The target was a bacterial sigma-70 family RNA polymerase sigma factor.

Target sequence: MKFWAEVTRLSDIYRFTNKEEDLINVMEYMERYIGVSAKNAKHRSELYKLCIPYEDFISSFDLAVWEALETYAGQEKVEHTFKNIVLFRMNLAEKSVWRLYKSNTCDSADKNGISYDSARWNELDSNTCQQKDAGIDIEEAICYKEMLKNYIKKFPKQSKFILLLLQGYTSCEASKLCQWGSNYDEKSRKRAQRTKQHFKKFLNEMLCESL

Starting minibinder sequence: SKALRKMLKKMLKRRIRTLDELLESAKDPLASKEEVDQFVRIVFHVMREIKKILKYMKEKGIDPELVKKVEKILKRVLKETKESVKKYEKRKSS

Modelled complex:
Amino acid sequence: MKFWAEVTRLSDIYRFTNKEEDLINVMEYMERYIGVSAKNAKHRSELYKLCIPYEDFISSFDLAVWEALETYAGQEKVEHTFKNIVLFRMNLAEKSVWRLYKSNTCDSADKNGISYDSARWNELDSNTCQQKDAGIDIEEAICYKEMLKNYIKKFPKQSKFILLLLQGYTSCEASKLCQWGSNYDEKSRKRAQRTKQHFKKFLNEMLCESL
Amino acid sequence: SKALRKMLKKMLKRRIRTLDELLESAKDPLASKEEVDQFVRIVFHVMREIKKILKYMKEKGIDPELVKKVEKILKRVLKETKESVKKYEKRKSS
């Protein structure tokens, strides 16, 4: 694809030069892609009757692209392409925006959701960023994508459900799309829970094996 | 350089505008618990993004004056957010 070839070329120039002009060239070239991606994300959110402002997606994506570029440029040896890094970070950024606006209609999760309790306030008052919800570390994001690819290969049925969750669908919605049941009854809920736990266990085992 | 400073300022301004709009909408005296929780979640998310940008600017020594100005804005936003939550809690308990 012509677009990704040019993005690769521009990002490689920045990686080689470390010049601010070259960084800006990448960000400016990707501006339209960010805009289209945010428009598509907003349209997807409207299918689930969520009122997510377009600007929230734009803001999340511009930060994701910038962080992906700094990660790419900081590699001593190119282990992951800029395209891989930026697509993965943008996908996670989109999911992060979805979580801000989705209610937990299938699971009452007030305590695992962000709230106005004193612990959250103290975190924001800190002058130092505590890495609790600062987003996914770049090394984790790259490892996560590789582990996700392995999971898809090994467990194609379960991965369909997981991929839908990663795109922002609820467990209820994903269960229906996987045809696990029409009513999201107790059986469907247990299957969803087991699949999420199975994926988490797989990620932990893969992380341990890569050490 | 001037271009990087301009890009970072643009990223900060967009997020600050989002916070200002959120604070204005949070003045709704009929907001439900779910609406207040969502407001707080979005404020926390946006403030964390701003802190990432500020951390980068501090590490690179970019525009220390702007960093100080934005840090003041974050303190004001946090104070106003706490006030909005307190008003909700008073209304709930009465």
């Amino acid at each position: 694809m012509k677009f990704w070839a040019e993005v690769t070329r521009l990002s490689d120039i920045y990686r080689f030069t470390n010049k601010e002009e070259d960084l800006i060239n990448v960000m400016e070239y990707m501006e339209r892609y960010i805009g289209v991606s945010a428009k598509n994300a907003k349209h997807r959110s409207e299918l689930y009757k969520l009122c997510i402002p377009y600007e929230d997606f734009i803001s999340s994506f511009d930060l994701a692209v910038w962080e992906a570029l700094e990660t790419y440029a900081g590699q001593e040896k190119v282990e992951h392409t800029f395209k891989n890094i930026v697509l993965f970070r943008m996908n996670l950024a989109e999911k992060s925006v979805w979580r801000l606006y989705k209610s937990n209609t299938c699971d009452s999760a007030d305590k695992n959701g962000i709230s106005y309790d004193s612990a959250r306030w103290n975190e924001l008052d800190s002058n130092t960023c505590q890495q609790k919800d600062a987003g996914i570390d770049i090394e984790e994001a790259i490892c996560y994508k590789e582990m996700l690819k392995n999971y898809i290969k090994k467990f194609p049925k379960q991965s369909k459900f997981i991929l839908l969750l990663l795109q922002g669908y609820t467990s209820c919605e994903a269960s229906k799309l996987c045809q696990w049941g029409s009513n999201y009854d107790e059986k469907s809920r247990k299957r969803a829970q087991r699949t999420k736990q199975h994926f988490k266990k797989f990620l932990n085992e893969m992380l341990c094996e890569s050490l | 350089s001037k271009a990087l400073r301009k890009m970072l300022k643009k990223m900060l301004k967009r997020r600050i505008r989002t916070l200002d709009e959120l604070l204005e909408s949070a003045k709704d005296p009929l907001a439900s618990k779910e609406e207040v929780d969502q407001f707080v979640r979005i404020v926390f998310h946006v403030m964390r993004e701003i802190k990432k940008i500020l951390k980068y600017m501090k590490e690179k020594g970019i525009d220390p004056e702007l960093v100080k100005k934005v840090e003041k804005i974050l303190k004001r936003v946090l104070k106003e957010t706490k006030e909005s939550v307190k008003k909700y809690e008073k209304r709930k308990s009465s």

Nothing was measured at the bench: all structures and effects on binding described here were computed predictions.

## Step 1: Arg41 to Met, Tyr56 to Val

On the binder's second helix, Arg41 lay against target Leu100 and hydrogen-bonded to its backbone, while Tyr56 rested on target Trp66. As a result of changing them to Met and Val, much predicted affinity was lost. The variant had no reliable placement on the target. Losing either the hydrogen bond or the aromatic contact could have been responsible. The starting design remained the incumbent.

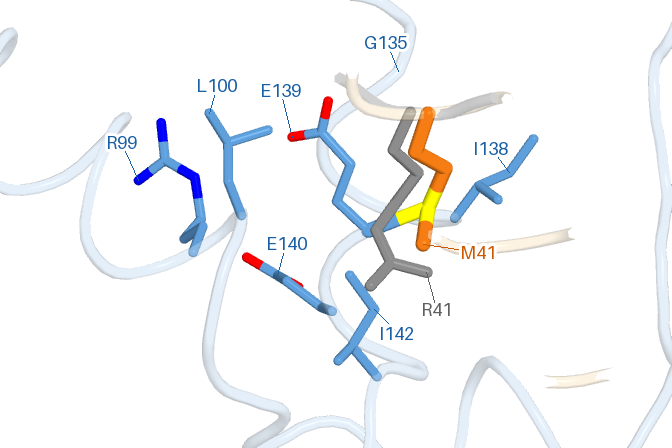
Arg41 to Met near target Arg99 and Leu100, with the old side chain gray, the new one orange and target residues blue. Here and below, any dashes link polar atoms that lie close in one sampled model; the text counts only contacts that most of the models share.

## Step 2: Met7 to Tyr, Arg14 to Ser, Tyr56 to Pro

Binder Met7 touched target Ile24 and Met27, Arg14 formed salt bridges with target Glu55 and Asp62, and Tyr56 met target Trp66. The computed result for this trio was far weaker binding, and it was discarded. No dependable pose emerged. Serine cannot form salt bridges and proline tends to disrupt helices, but no single cause was isolated.

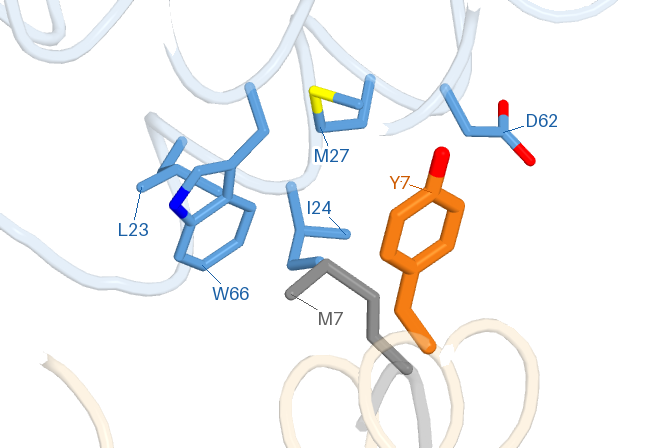
Met7 to Tyr beside target Leu23, Ile24 and Met27.

## Step 3: Phe44 to Ile

Phe44, in the binder's second helix, leaned on target Arg120. For the Ile replacement, predicted binding was about steady, so the incumbent stayed. The binder shifted, and Ile44 found no lasting partner, suggesting that the aromatic ring was dispensable in this setting.

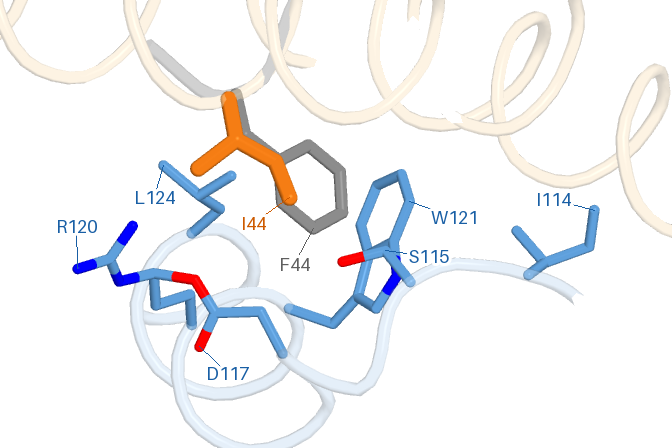
Phe44 to Ile near target Arg120, Trp121 and Leu124.

## Step 4: Glu49 to Gln

Further along that helix, binder Glu49 sat against target Leu63. In the Gln variant, the binder's modelled hold was stronger, and it became the incumbent. Gln49 kept the Leu63 contact and hydrogen-bonded to target Ser60, as did binder His45. A neutral amide probably suited this partly greasy spot better than a carboxylate, which is costly to shield from water.

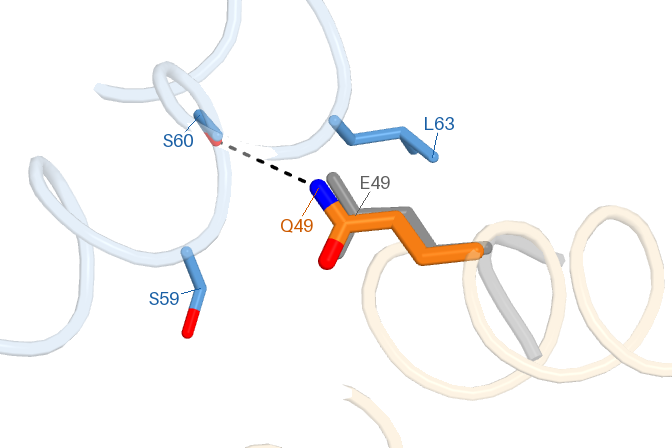
Glu49 to Gln with target Ser59, Ser60 and Leu63.

## Step 5: Val36 to Ala, Lys51 to Arg

Also on the second helix, binder Val36 had no consistent target contact, while Lys51 hydrogen-bonded to the backbone of target Leu124. With Ala and Arg in their places, predicted affinity was gained, and both were carried forward.

Ala36 nestled against target Ile114, but Arg51 only grazed target Asp125. Binder Arg14 and Arg41 lost their packing against target Ser59 and Leu100, respectively. These contacts did not readily explain the gain.

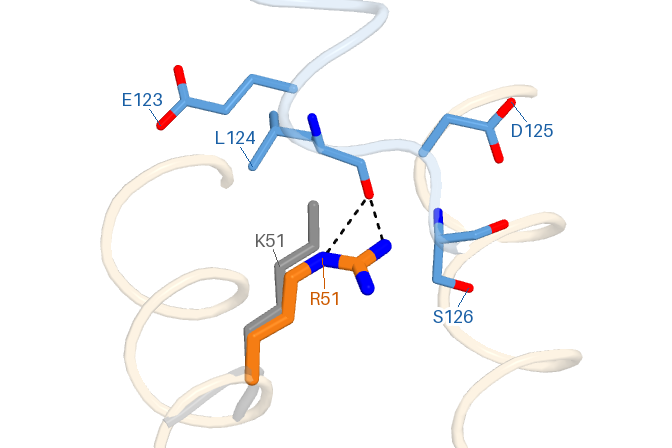
Lys51 to Arg near target Leu124 and Asp125, with the old binder laid onto the new pose.

## Step 6: Glu34 to Trp, Lys92 to Met

Binder Glu34, on the second helix, just brushed target Asn104, and Lys92, on the third, hydrogen-bonded to the backbone of target Asn112. Weaker binding was computed for the pair of mutations, and neither was kept.

Trp34 lay against target Asn104 and Thr105 and bonded to the Asn104 backbone. However, Met92 had no stable partner, and binder Arg41 lost its hydrogen bond to target Leu100. Those losses may have outweighed the new packing.

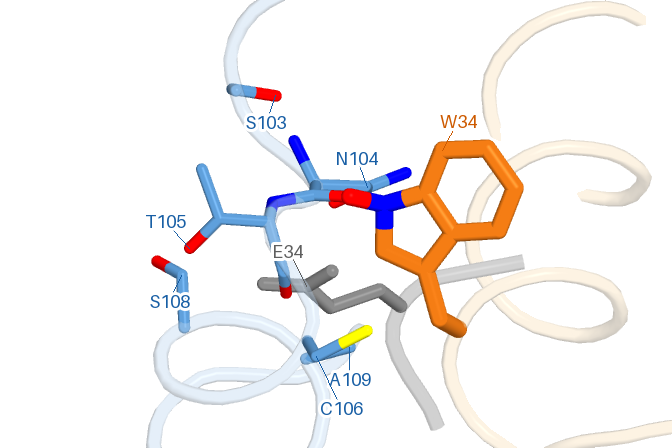
Glu34 to Trp beside target Asn104 and Thr105.

## Step 7: Met11 to Trp, Phe44 to Ile, Met47 to Arg

Met11, on the binder's first helix, touched target Leu63. On the second, Phe44 now rested against target Trp121 and Leu124, and Met47 had no regular contact. For this combination, predicted binding was higher, and all three mutations entered the incumbent.

In a shifted pose, Trp11 spread across target Met27, Asp62, Leu63 and Trp66 and hydrogen-bonded to Asp62. Ile44 met target Arg120, Glu123 and Leu124, while Arg47 bonded to the Leu124 backbone. Tryptophan's broad ring and NH group plausibly suited a hydrophobic patch with an acidic edge, though its contribution was never isolated.

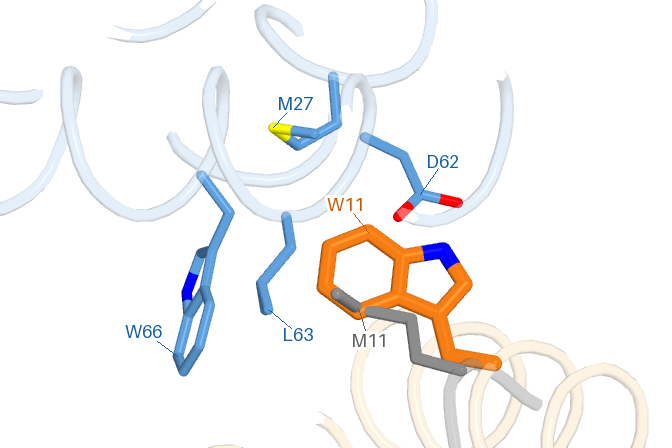
Met11 to Trp among target Met27, Asp62, Leu63 and Trp66.

## Step 8: His45 to Phe

Binder His45, midway along the second helix, hydrogen-bonded to target Ser60 and touched target Leu100. In the Phe variant, the predicted hold was essentially unchanged, and histidine stayed. The pose moved, with Phe45 contacting target Ser96, Val97 and Leu100. Extra nonpolar contact seemed to offset the lost hydrogen bond.

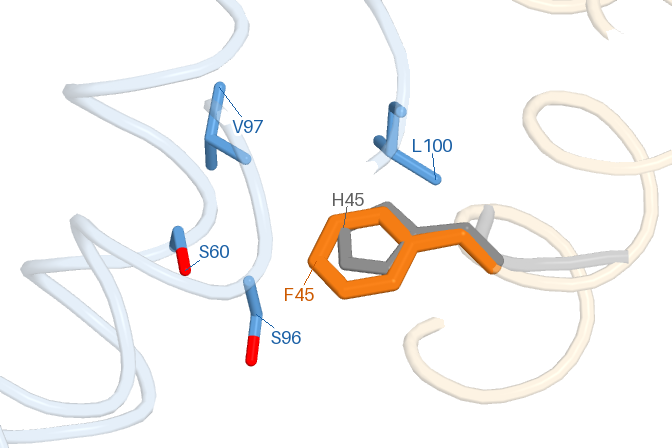
His45 to Phe with target Ser60, Ser96, Val97 and Leu100.

## Step 9: Ala36 to Val, Gln38 to His

Early in the second helix, binder Ala36 now touched target Tyr116, while Gln38 lay against target Tyr101 and bonded to its backbone. As a result of these mutations, predicted affinity was neither clearly gained nor lost, leaving the incumbent in place.

The binder shifted and Val36 fell out of steady contact. His38 stayed against Tyr101 but bonded to the backbone of target Leu100, perhaps a roughly even exchange.

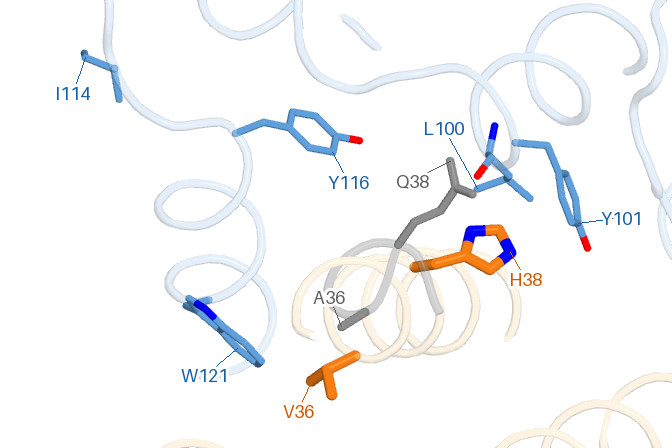
Gln38 to His and Ala36 to Val near target Leu100, Tyr101 and Tyr116.

## Step 10: Thr18 to His

Thr18, on the binder's first helix, made only glancing contact with target Asp56. Computed binding for His at this position was largely unaltered, so it was not adopted.

His18 hydrogen-bonded to Asp56 and reached target Gln167, and binder Asp20 gained a salt bridge to target Lys145. Meanwhile, binder Trp11 lost its bond to target Asp62 and binder Arg41 its packing against target Leu100, possibly cancelling the gains.

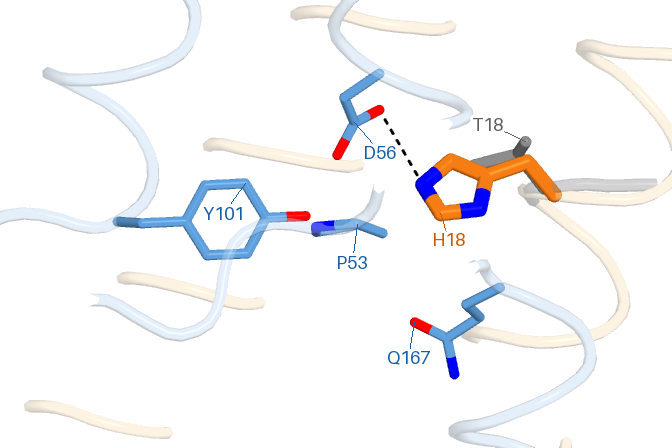
Thr18 to His near target Asp56 and Gln167, with the old binder laid onto the new pose.

## Step 11: Arg41 to Tyr

Binder Arg41 hydrogen-bonded to the backbone of target Leu100 and pressed against both that residue and target Arg120. For the Tyr replacement, predicted binding was far lower, and arginine was retained.

Tyr41 touched target Leu100, Tyr116 and Arg120 in a shifted pose, but lacked the backbone bond. Binder Gln38 picked up such a bond, while Trp11 lost its own to target Asp62. Arginine's reach and hydrogen-bond donors probably mattered more than bulk, which would also fit step 1.

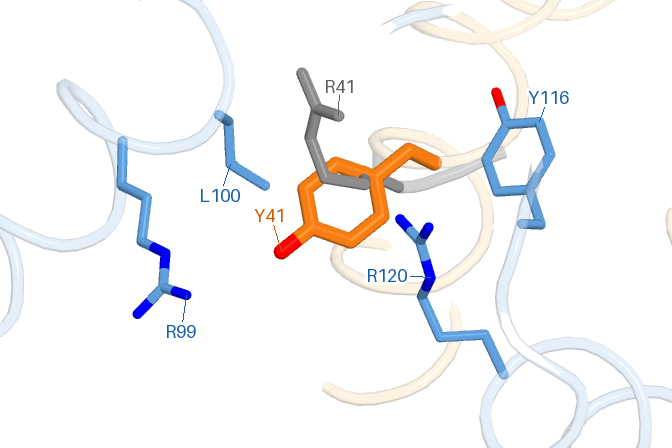
Arg41 to Tyr with target Leu100, Tyr116 and Arg120, the old binder laid onto the new pose.

## Step 12: Glu21 to Lys

Binder Glu21, on the first helix, had no persistent contact with the target. In the Lys variant, the predicted hold was stronger, making it the new incumbent.

Lys21 had no steady partner either, but the pose shifted, bringing binder Arg14 against target Ser59 and binder Asp37 against target Tyr116. The charge reversal may have acted at a distance or within the binder, since no direct contact accounted for it.

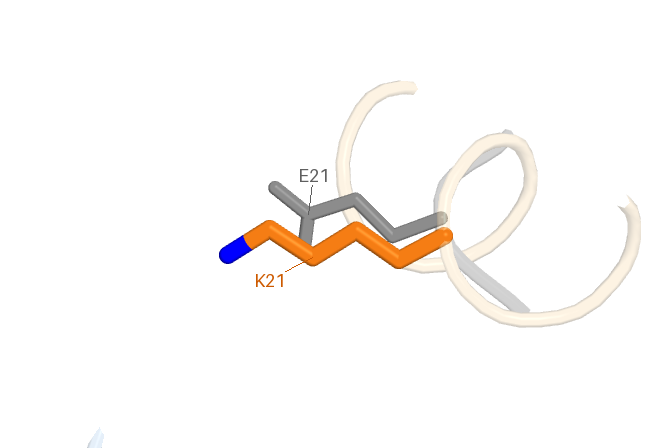
Glu21 to Lys, with no target residue close enough to be drawn.

## Step 13: Lys82 to Trp, Val85 to Trp

On the binder's third helix, Lys82 and Val85 both rested on target Trp121, and Lys82 formed a salt bridge with target Asp125. With tryptophan at both positions, predicted affinity was lost, and the variant was dropped.

Trp82 reached target Cys129 and Ile138, and Trp85 met target Asp125. Binder Trp11 lost contact with target Met27 and Trp66, along with its bond to Asp62. The bulky rings may have levered the binder out of its earlier seat.

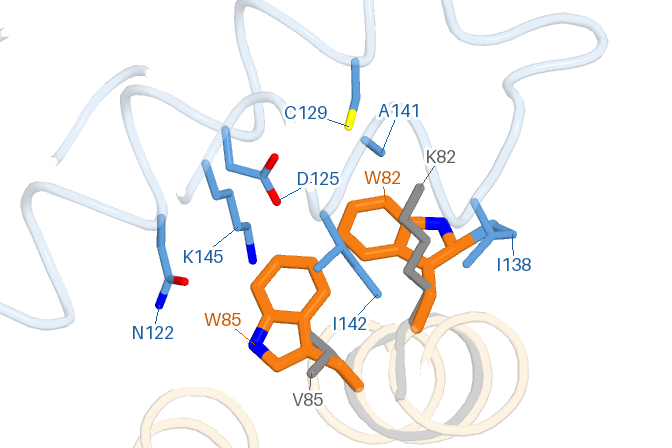
Lys82 to Trp and Val85 to Trp near target Asp125, Cys129 and Ile138, with the old binder laid onto the new pose.

## Step 14: Leu4 to Arg

Near the start of the first helix, binder Leu4 lay against target Glu20 and Ile24. The computed result for Arg was weaker binding, so leucine stayed. Arg4 kept both contacts and even added a salt bridge to Glu20, leaving the decline unexplained by contacts alone. Perhaps placing a charge beside Ile24 cost more than the bridge returned.

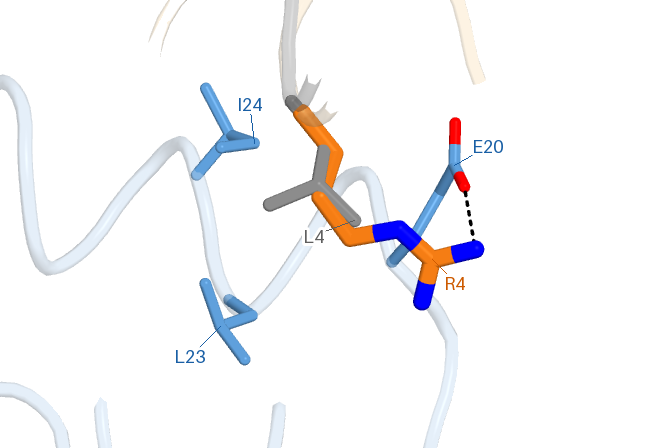
Leu4 to Arg with target Glu20, Leu23 and Ile24.

## Step 15: Leu4 to Tyr, Gln38 to Trp, Gln49 to Arg

Binder Leu4 touched target Glu20 and Ile24, Gln38 met target Tyr101, and Gln49 bonded to target Ser60 while contacting Leu63. For these larger replacements, predicted binding was far lower, and the incumbent stood. The binder could not be placed with any certainty. Crowding was one possible cause, and returning a charge to position 49 was another.

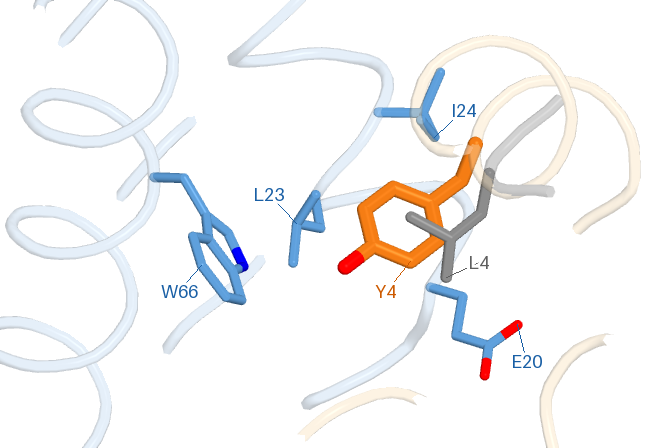
Leu4 to Tyr near target Glu20 and Ile24, with the variant laid onto the earlier design's pose.

## Step 16: Ile44 to Val, Arg47 to Ile

Binder Ile44 contacted target Arg120 and Glu123, while Arg47 by now only skimmed target Glu123, Leu124 and Asn127. In the double variant, the modelled hold was about the same, and neither mutation was kept.

Both new side chains lacked lasting contacts, but the pose shifted and binder Lys10 gained a salt bridge to target Glu31. Either that compensated, or these positions contributed little.

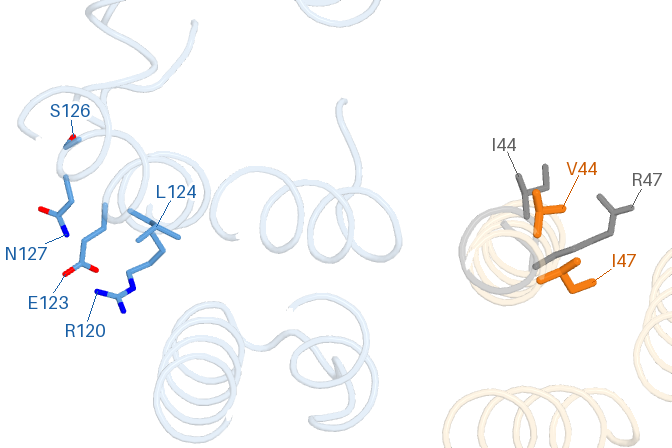
Ile44 to Val and Arg47 to Ile near target Arg120, Glu123 and Leu124.

## The final design and its lessons

The best design was the incumbent from step 12, predicted to bind far better than the start. It carried Met11 to Trp, Glu21 to Lys, Val36 to Ala, Phe44 to Ile, Met47 to Arg, Glu49 to Gln and Lys51 to Arg.

Final sequence: SKALRKMLKKWLKRRIRTLDKLLESAKDPLASKEEADQFVRIVIHVRRQIRKILKYMKEKGIDPELVKKVEKILKRVLKETKESVKKYEKRKSS

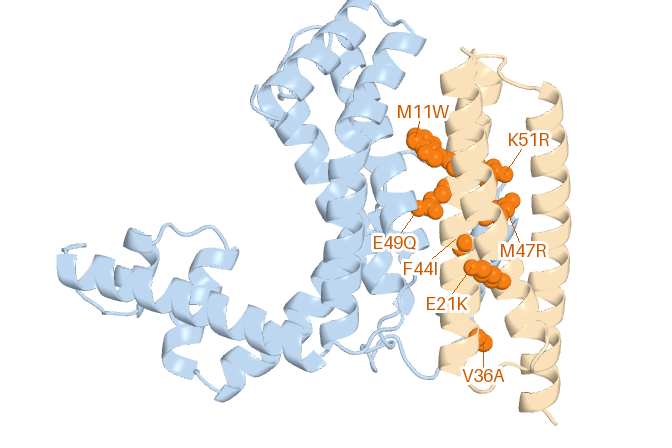
The final complex, with the target pale blue, the binder pale orange and side chains that differ from the start as orange spheres.

On the binder's first helix, the predictions favored nonpolar Leu4 and Met7 against target Ile24, and a design with Trp11 spanning target Met27, Asp62, Leu63 and Trp66. Binder Arg14 and Arg15 paired with target Asp62 and Asp56, respectively. Lys was preferred to Glu at position 21, despite lacking a direct partner.

On the second helix, the clearest preferences were Arg41, bonding to the backbone of target Leu100, and neutral Gln49 beside target Ser60 and Leu63. Binder Lys52 and Tyr56 supplied a charge for target Glu67 and a ring for target Trp66, though neither was varied alone. On the third helix, Lys82 and compact Val85 covered target Trp121. Binder positions 44, 45 and 47 tolerated the alternatives tried.

The predictions argued against Tyr at binder position 41, Arg at 4, and paired tryptophans at 82 and 85. Each made new contacts yet lowered expected affinity, so added bulk or charge was a poor trade for the existing fit at those sites.